# Fitting a nanobody to a helical face of a Streptomyces dehydratase

A helical protein surface poses a problem of both shape and polarity. This one mixes small glycine, alanine and valine residues with bulkier histidines and arginines, and a binder has to cover the nonpolar parts without leaving polar groups stranded. The target is 4a-hydroxytetrahydrobiopterin dehydratase from an unclassified Streptomyces, and the binder is a 119-residue nanobody.

Target sequence: MPSEPLSQKEIEDRLRELPGWSFEDDRIHRTYRLGSHRAAGAFVAHVCVVQDELNHHSDLTLGYDTVRLAVNSHDAGGRVTEKDFALAERVQALAPAHGAH

Starting nanobody: EVQLVESGGGLVQPGGSLRLSCAASGRTSDILALGWFRQAPGQEREFVALIIVENDATDYSDSAKGRFTISRDNAKNTVYLQMNSLKPEDTGVYFCAAYVFTPRIQIYWGQGTQVTVSS

Co-folded model of the target and the binder:
């Protein structure tokens, strides 16, 4: 099913339920901080599994003890859609298991 | 390189239990996480459970929560999946996975062990 772009208002409303996530430049994004480089690597590994399961992928950056995600929907003209929020919600739910803040 | 060998699959009646094992060998010091996935006939491989090597934190799929427990034996580089209250829907090939960081994240898979839950 094609995804419909969300309005600015809809994006802001959805972000209220995703602490730490922000909207900028037609992408939603967040940076998670981990307790170590290995923990950040493990978090990236889990996020990759989730992205493949959803068939929806973010720009994912592994730093020393951080992981940044930034995502929008290329099939919606580079706009934010429900698919982007589905990914963000899945990542937010699995983050406590990794000690990600 | 990491090698994974699964065991413990078999035929079991609904409500029964099985314990799967996966022995990891090779460059095991690079393993960040170990997990279990399963694939039913005609379906895509799906996530079941994950354990983080550094701190033993765990995560489960919705279908596994409350019935399955992932654990590991640090000394033996072995991960287990205790499966209780098995249902016919749990039938499939169960694969062990190792998430390895050697400048990039790679996933190594075992060859799988068959679990069949049938009357």
């Amino acid at each position: 099913m094609p995804s419909e772009p969300l309005s600015q208002k809809e994006i802001e409303d959805r972000l209220r339920e995703l602490p730490g996530w922000s909207f900028e430049d037609d992408r939603i994004h967040r940076t998670y901080r981990l307790g170590s480089h290995r923990a950040a690597g493990a978090f990236v590994a889990h996020v990759c599994v989730v992205q493949d399961e959803l068939n929806h992928h973010s720009d994912l950056t592994l730093g020393y003890d951080t992981v940044r995600l930034a995502v929008n929907s290329h099939d919606a003209g580079g706009r934010v859609t429900e698919k982007d929020f589905a990914l963000a919600e899945r990542v937010q739910a699995l983050a406590p298991a990794h000690g990600a803040h | 390189e990491v090698q994974l060998v699964e065991s413990g699959g078999g035929l079991v009646q609904p409500g029964g239990s099985l314990r799967l094992s996966c022995a990891a060998s090779g460059r095991t010091s690079d393993i960040l996480a170990l997990g279990w996935f399963r694939q039913a006939p005609g379906q895509e491989r799906e996530f079941v459970a994950l354990i983080i090597v550094e701190n033993d934190a765990t995560d489960y799929s919705d279908s596994a929560k409350g019935r399955f427990t992932i654990s590991r034996d640090n000394a033996k580089n072995t991960v287990y999946l205790q499966m209780n209250s098995l249902k016919p829907e749990d039938t499939g090939v169960y694969f062990c996975a190792a998430y390895v960081f050697t400048p990039r994240i790679q996933i190594y898979w075992g060859q799988g062990t068959q679990v069949t839950v049938s009357s």

All structures here are computed, and every effect on binding is a judgment drawn from a predicted interface, not a measurement. Residues are numbered sequentially along each chain, without an antibody numbering scheme.

In the starting model, the nanobody's CDR1 lies against target Arg38, Gly41 and Ala42, while CDR2 meets target His46 and His98. CDR3 covers target Val44, Ala45, Val49 and Leu62, and framework Phe37 and Phe47 touch target Val49 and Glu53. Each step edits the current lead and is compared with it.

## The loops around target Ala45 and His46

Step 1 makes Y99F in CDR3, which is predicted to boost binding. Both rings rest on target Ala45 and Val49, so the contacts do not explain the gain. Removing a hydroxyl may suit this nonpolar patch. The variant becomes the current lead.

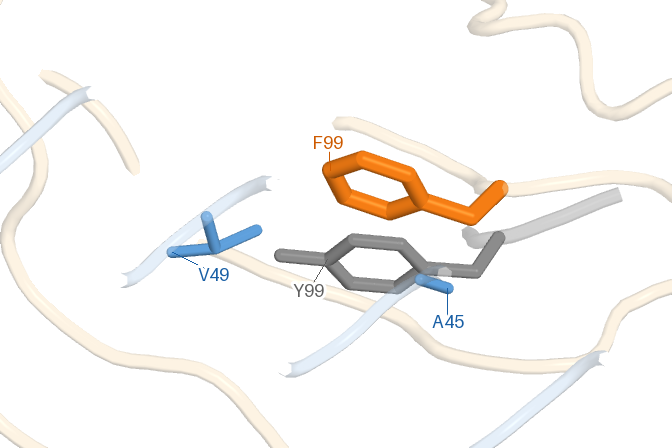
Y99F beside target Ala45 and Val49, with the old side chain in gray, the new one in orange and target residues in blue. Only one of the repeated predictions is pictured each time, with dashes for its possible hydrogen bonds; only those that persist from model to model count as bonds in the text.

Step 2, I52Y in CDR2, ranks far lower. Binder Ile52 sits against target His46 and His98, whereas the tyrosine variant has no reliably modelled pose. A long, rigid ring may be too much for the space by these histidines.

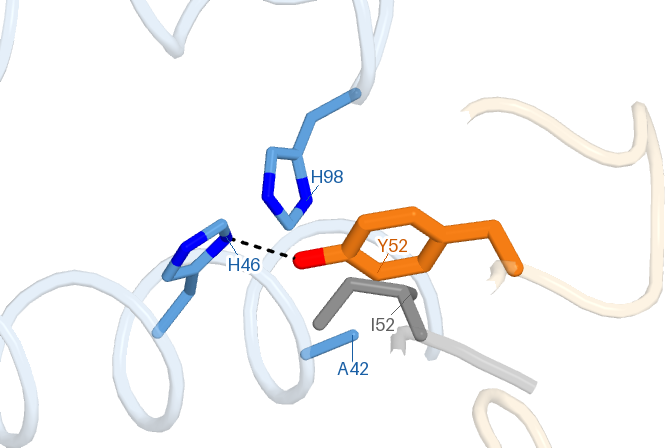
I52Y with target Ala42, His46 and His98.

Step 3 introduces A33L in CDR1 and outperforms the current lead by a wide margin in silico. Binder Ala33 makes no consistent contact, but leucine reaches target Ala45 and His46, probably filling a gap over the helix. Binder Phe37, Ile52 and Phe101 also pick up contacts with target Val49, Ala97 and Gly41, respectively. Leu33 is carried forward with Phe99.

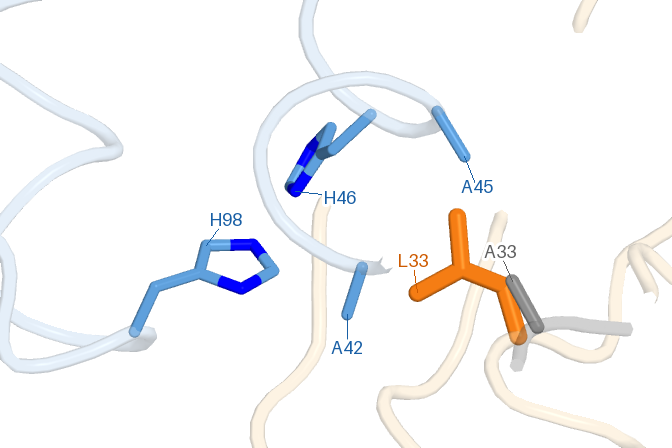
A33L with target Ala42, Ala45, His46 and His98.

Step 4 combines I52V+N55L in CDR2 and is expected to reduce affinity. The shorter valine keeps target His98 but loses Ala97. Leucine at 55 also touches His98, but cannot form the hydrogen bond that asparagine makes to the Ala97 backbone. Binder Phe101 leaves target Gly41, and a new salt bridge from binder Glu54 to target Arg38 evidently does not compensate. Either edit could be responsible.

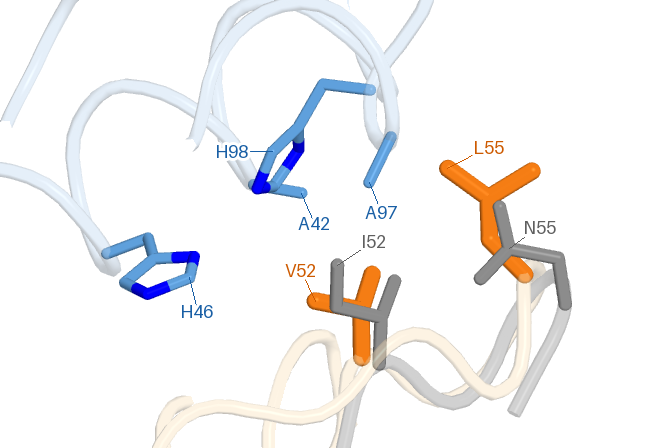
I52V+N55L with target Ala42, His46, Ala97 and His98.

## The central helix and its polar neighbors

Step 5, L32Y+D59A, is far inferior by the score, and the complex cannot be placed with confidence. In the current lead, CDR1's Leu32 lies over target Arg38, Gly41 and Ala42. CDR2's Asp59 hydrogen-bonds to target His46 and forms a salt bridge with Arg90. Crowding at the first position and lost polar bonds at the second are both plausible causes.

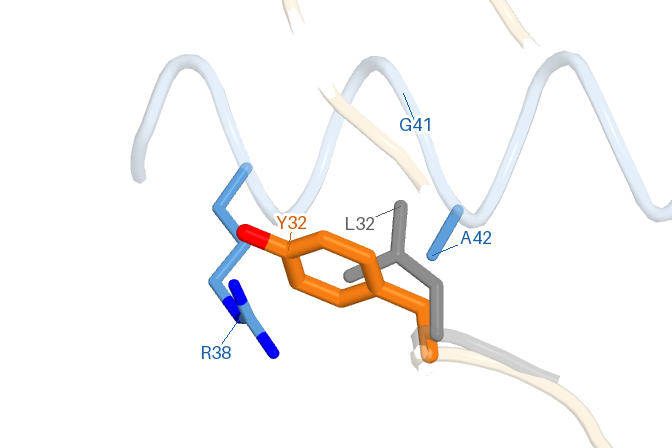
L32Y with target Arg38, Gly41 and Ala42, the variant being laid onto the earlier design's pose.

Step 6 tries L50N in CDR2, which is predicted to diminish binding sharply. Leucine spans target His46 and Val49, while asparagine retains only His46. The backbone hydrogen bond between binder Ile31 and target Arg38 also disappears. A polar amide seems a poor replacement for hydrocarbon next to a valine.

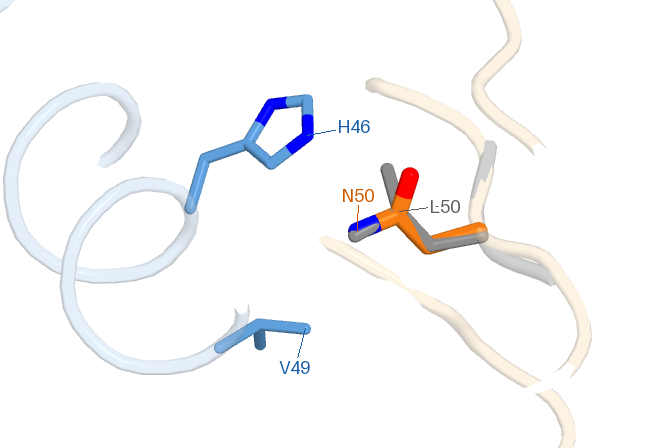
L50N with target His46 and Val49.

Step 7 pairs L50A+F99R and ranks far lower, with no dependable pose. Alanine removes most of the side chain that covers target His46 and Val49, and arginine brings charge to the position facing target Ala45 and Val49. Both could undermine the same nonpolar patch, but their effects cannot be separated.

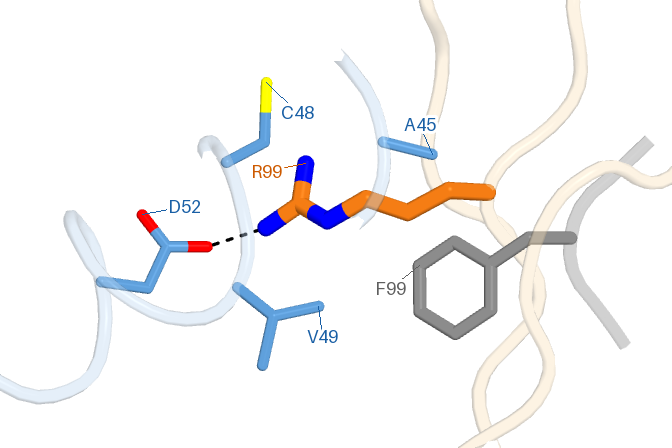
F99R with target Ala45, Cys48, Val49 and Asp52.

Step 8, N55R+F99K, underperforms in silico. Binder Arg55 preserves the hydrogen bond to the backbone of target Ala97 and leans on Ala97 and His98. Binder Lys99 still touches target Ala45 and Val49 and adds a hydrogen bond to the Ala45 backbone, while binder Phe101 reaches target Arg38. These contacts do not account for the decline. One possibility is the cost of stripping water from the new positive charges.

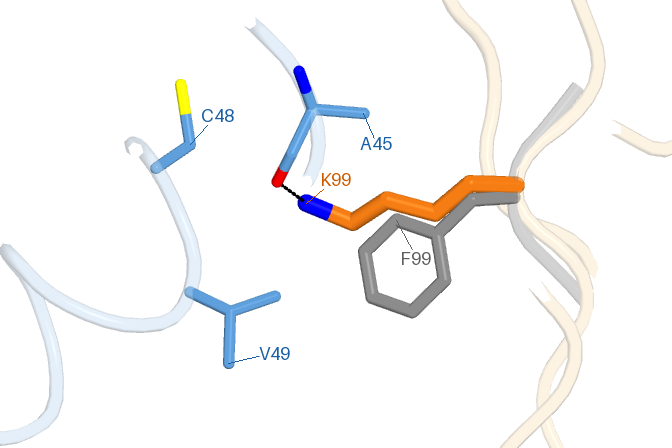
F99K with target Ala45, Cys48 and Val49.

Step 9 makes D59Y alone and is expected to reduce affinity greatly. Tyrosine lies against target His46, Leu94 and Ala97 and hydrogen-bonds to the Leu94 backbone, but gives up aspartate's hydrogen bond to His46 and salt bridge with Arg90. Binder Ile31 also loses its bond to target Arg38, and binder Phe37 slips off target Val49. Broader packing apparently cannot replace a well-placed carboxylate here.

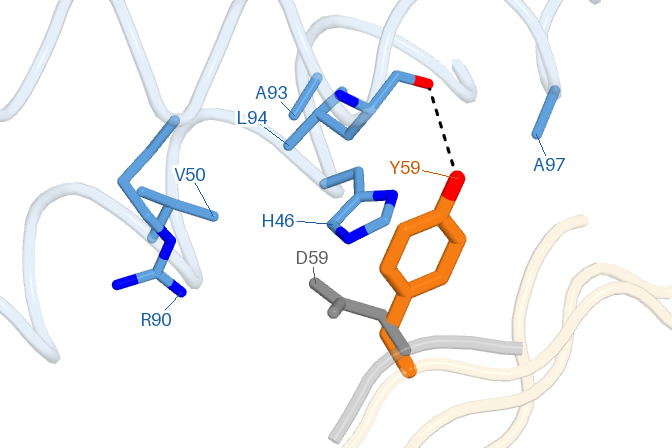
D59Y with target His46, Val50, Arg90, Ala93, Leu94 and Ala97.

## CDR1 and the region around target Arg38

With L33Q, step 10 ranks far lower. Glutamine trades leucine's packing against target Ala45 and His46 for a hydrogen bond to the Ala42 backbone. Although binder Phe101 gains target Arg38, that arginine loses its contact with binder Leu32 and its hydrogen bonds to the backbones of binder Ser29 and Ile31. A polar group at 33 appears to unsettle the whole loop.

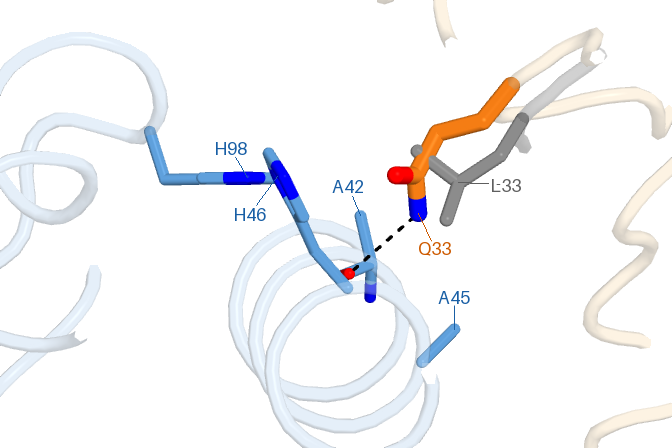
L33Q with target Ala42, Ala45, His46 and His98.

Step 11, L32Y+D59G, is predicted to diminish binding severely, and its pose is uncertain. As in step 5, a large ring replaces the leucine over target Arg38, Gly41 and Ala42, while the carboxylate serving target His46 and Arg90 is removed. The result again cannot be assigned to one edit.

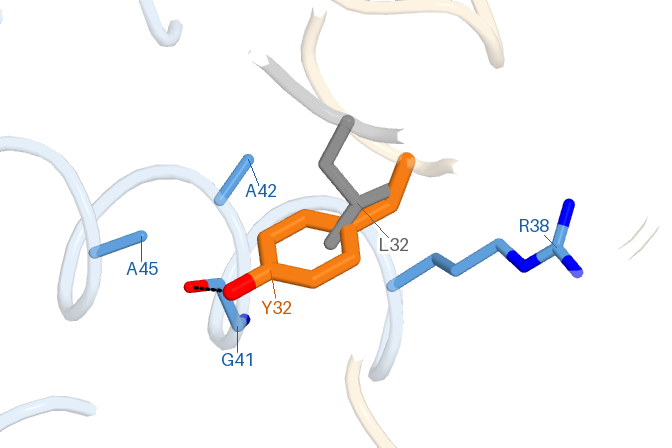
L32Y with target Arg38, Gly41, Ala42 and Ala45.

Step 12 brings L32V+E54D and is superior by the score. Valine keeps target Arg38 and Ala42 while releasing Gly41. In CDR2, Glu54 has no stable contact, but the shorter aspartate nestles against target Arg38 and forms a salt bridge with it. In CDR3, Phe101 gains target Arg38 and Pro103 gains target His37. The pair may let the loops settle more closely around the arginine, though neither edit is tested alone. Both enter the current lead.

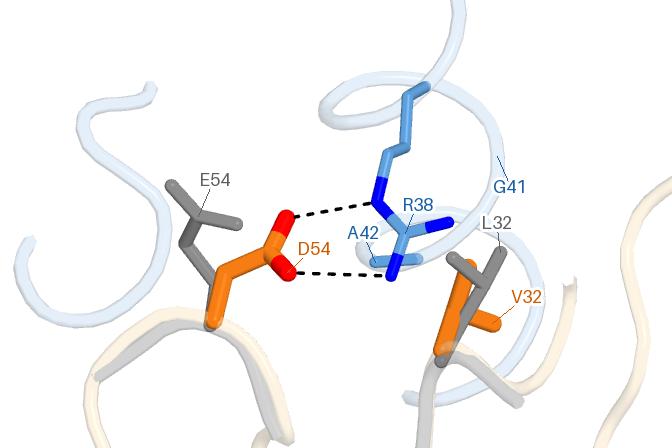
L32V+E54D with target Arg38, Gly41 and Ala42.

Step 13, L33G, is expected to reduce affinity. With no side chain, glycine loses leucine's hold on target Ala45 and His46. Binder Phe99 picks up Ala45, but binder Leu50 loses target Val49 and binder Ile52 loses target Ala97. Together with the alanine and glutamine results, this suggests that position 33 needs both bulk and nonpolar character.

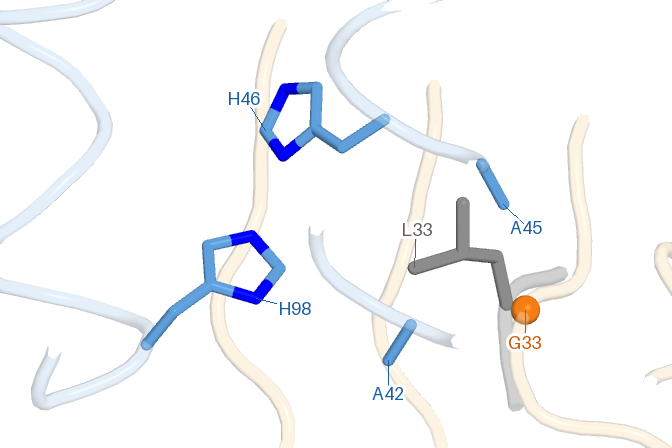
L33G with target Ala42, Ala45, His46 and His98.

## Target Val49 and the rim of the site

Step 14 makes F99L+P103D in CDR3 and ranks about level with the current lead. Binder Phe99 touches target Val49 in that lead, whereas leucine touches Ala45. Aspartate at 103 gives up proline's contact with target His37. Unless the two effects cancel, neither the aromatic ring nor the proline contact seems essential. The lead is unchanged.

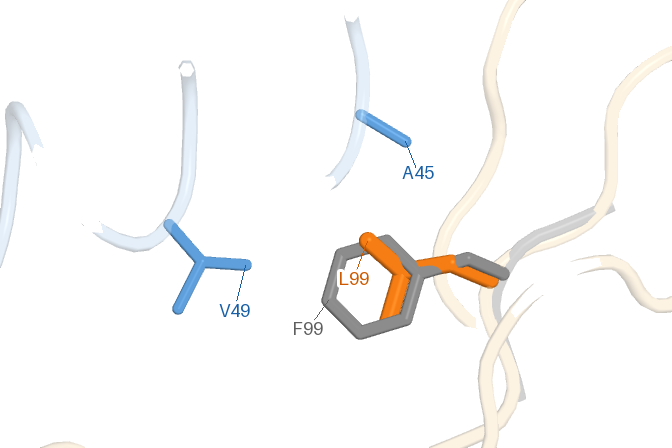
F99L with target Ala45 and Val49.

Step 15, V53W+F99Y, performs much the same in silico and is not kept. At CDR2 position 53, valine and tryptophan both merely graze target Arg38. Binder Tyr99 covers target Ala45 as well as Val49. The advantage of phenylalanine in step 1 may therefore depend on its surroundings, or be masked here by the tryptophan.

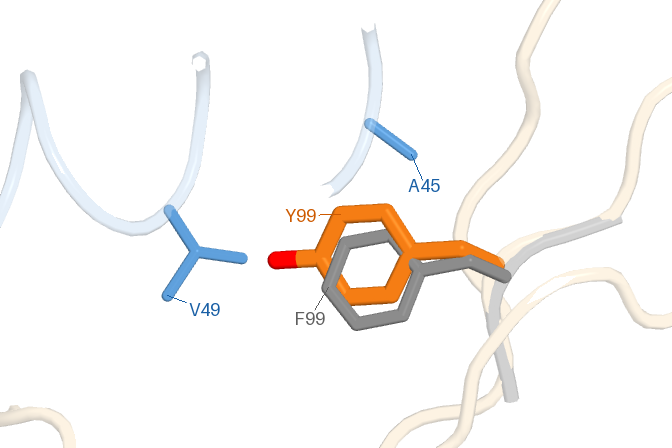
F99Y with target Ala45 and Val49.

Step 16, V32Y+N55K, is far inferior by the score. Tyrosine keeps target Ala42 but loses Arg38, and lysine only brushes target Ala97, without asparagine's hydrogen bond to its backbone. The salt bridge from binder Asp54 to target Arg38 disappears, as does the contact of binder Pro103 with target His37. The ring may disturb the arrangement around the arginine, although the lysine could share the blame.

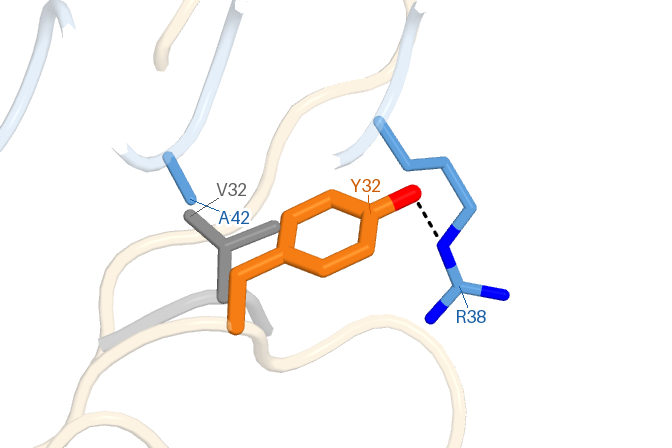
V32Y with target Arg38 and Ala42.

## The interface as a whole

The best design is the one from step 12, carrying L32V+A33L+E54D+Y99F. It ranks far higher than the starting nanobody, and its interface is predicted with confidence.

Final nanobody: EVQLVESGGGLVQPGGSLRLSCAASGRTSDIVLLGWFRQAPGQEREFVALIIVDNDATDYSDSAKGRFTISRDNAKNTVYLQMNSLKPEDTGVYFCAAFVFTPRIQIYWGQGTQVTVSS

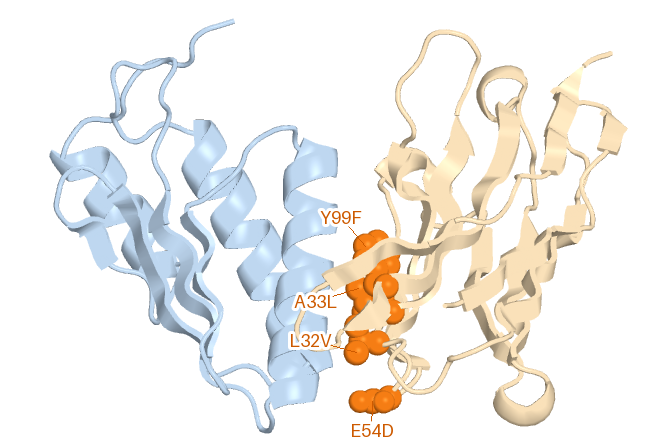
The final complex, with the target in pale blue, the binder in pale orange and side chains that differ from the start as orange spheres.

The predictions favor a nonpolar center over target Ala45, His46 and Val49. Binder Leu33 has the clearest support, with Leu50 beside it and framework Phe37 and Phe47 also covering Val49. Position 99 takes phenylalanine and tolerates leucine or tyrosine in the combinations tried. Nearby, binder Ile52 fits against target Ala97 and His98, and binder Phe101 spans target His37, Arg38, Gly41 and Leu62.

Around that center, the models favor short polar side chains with specific partners. Binder Asp59 engages target His46 and Arg90, and binder Asn55 bonds to the backbone of target Ala97. Target Arg38 is held by the backbones of binder Ser29 and Ile31, along with the jointly introduced Val32 and Asp54.

Single edits argue against a small or polar residue at binder position 33, an amide at 50, and tyrosine at 52 or 59. Paired edits warn, less directly, against tyrosine at 32, replacing Asn55, and positive charge at 99. Across these predictions, the target favors snug hydrophobic packing with its polar anchors intact, and new contacts seldom make up for disturbing either.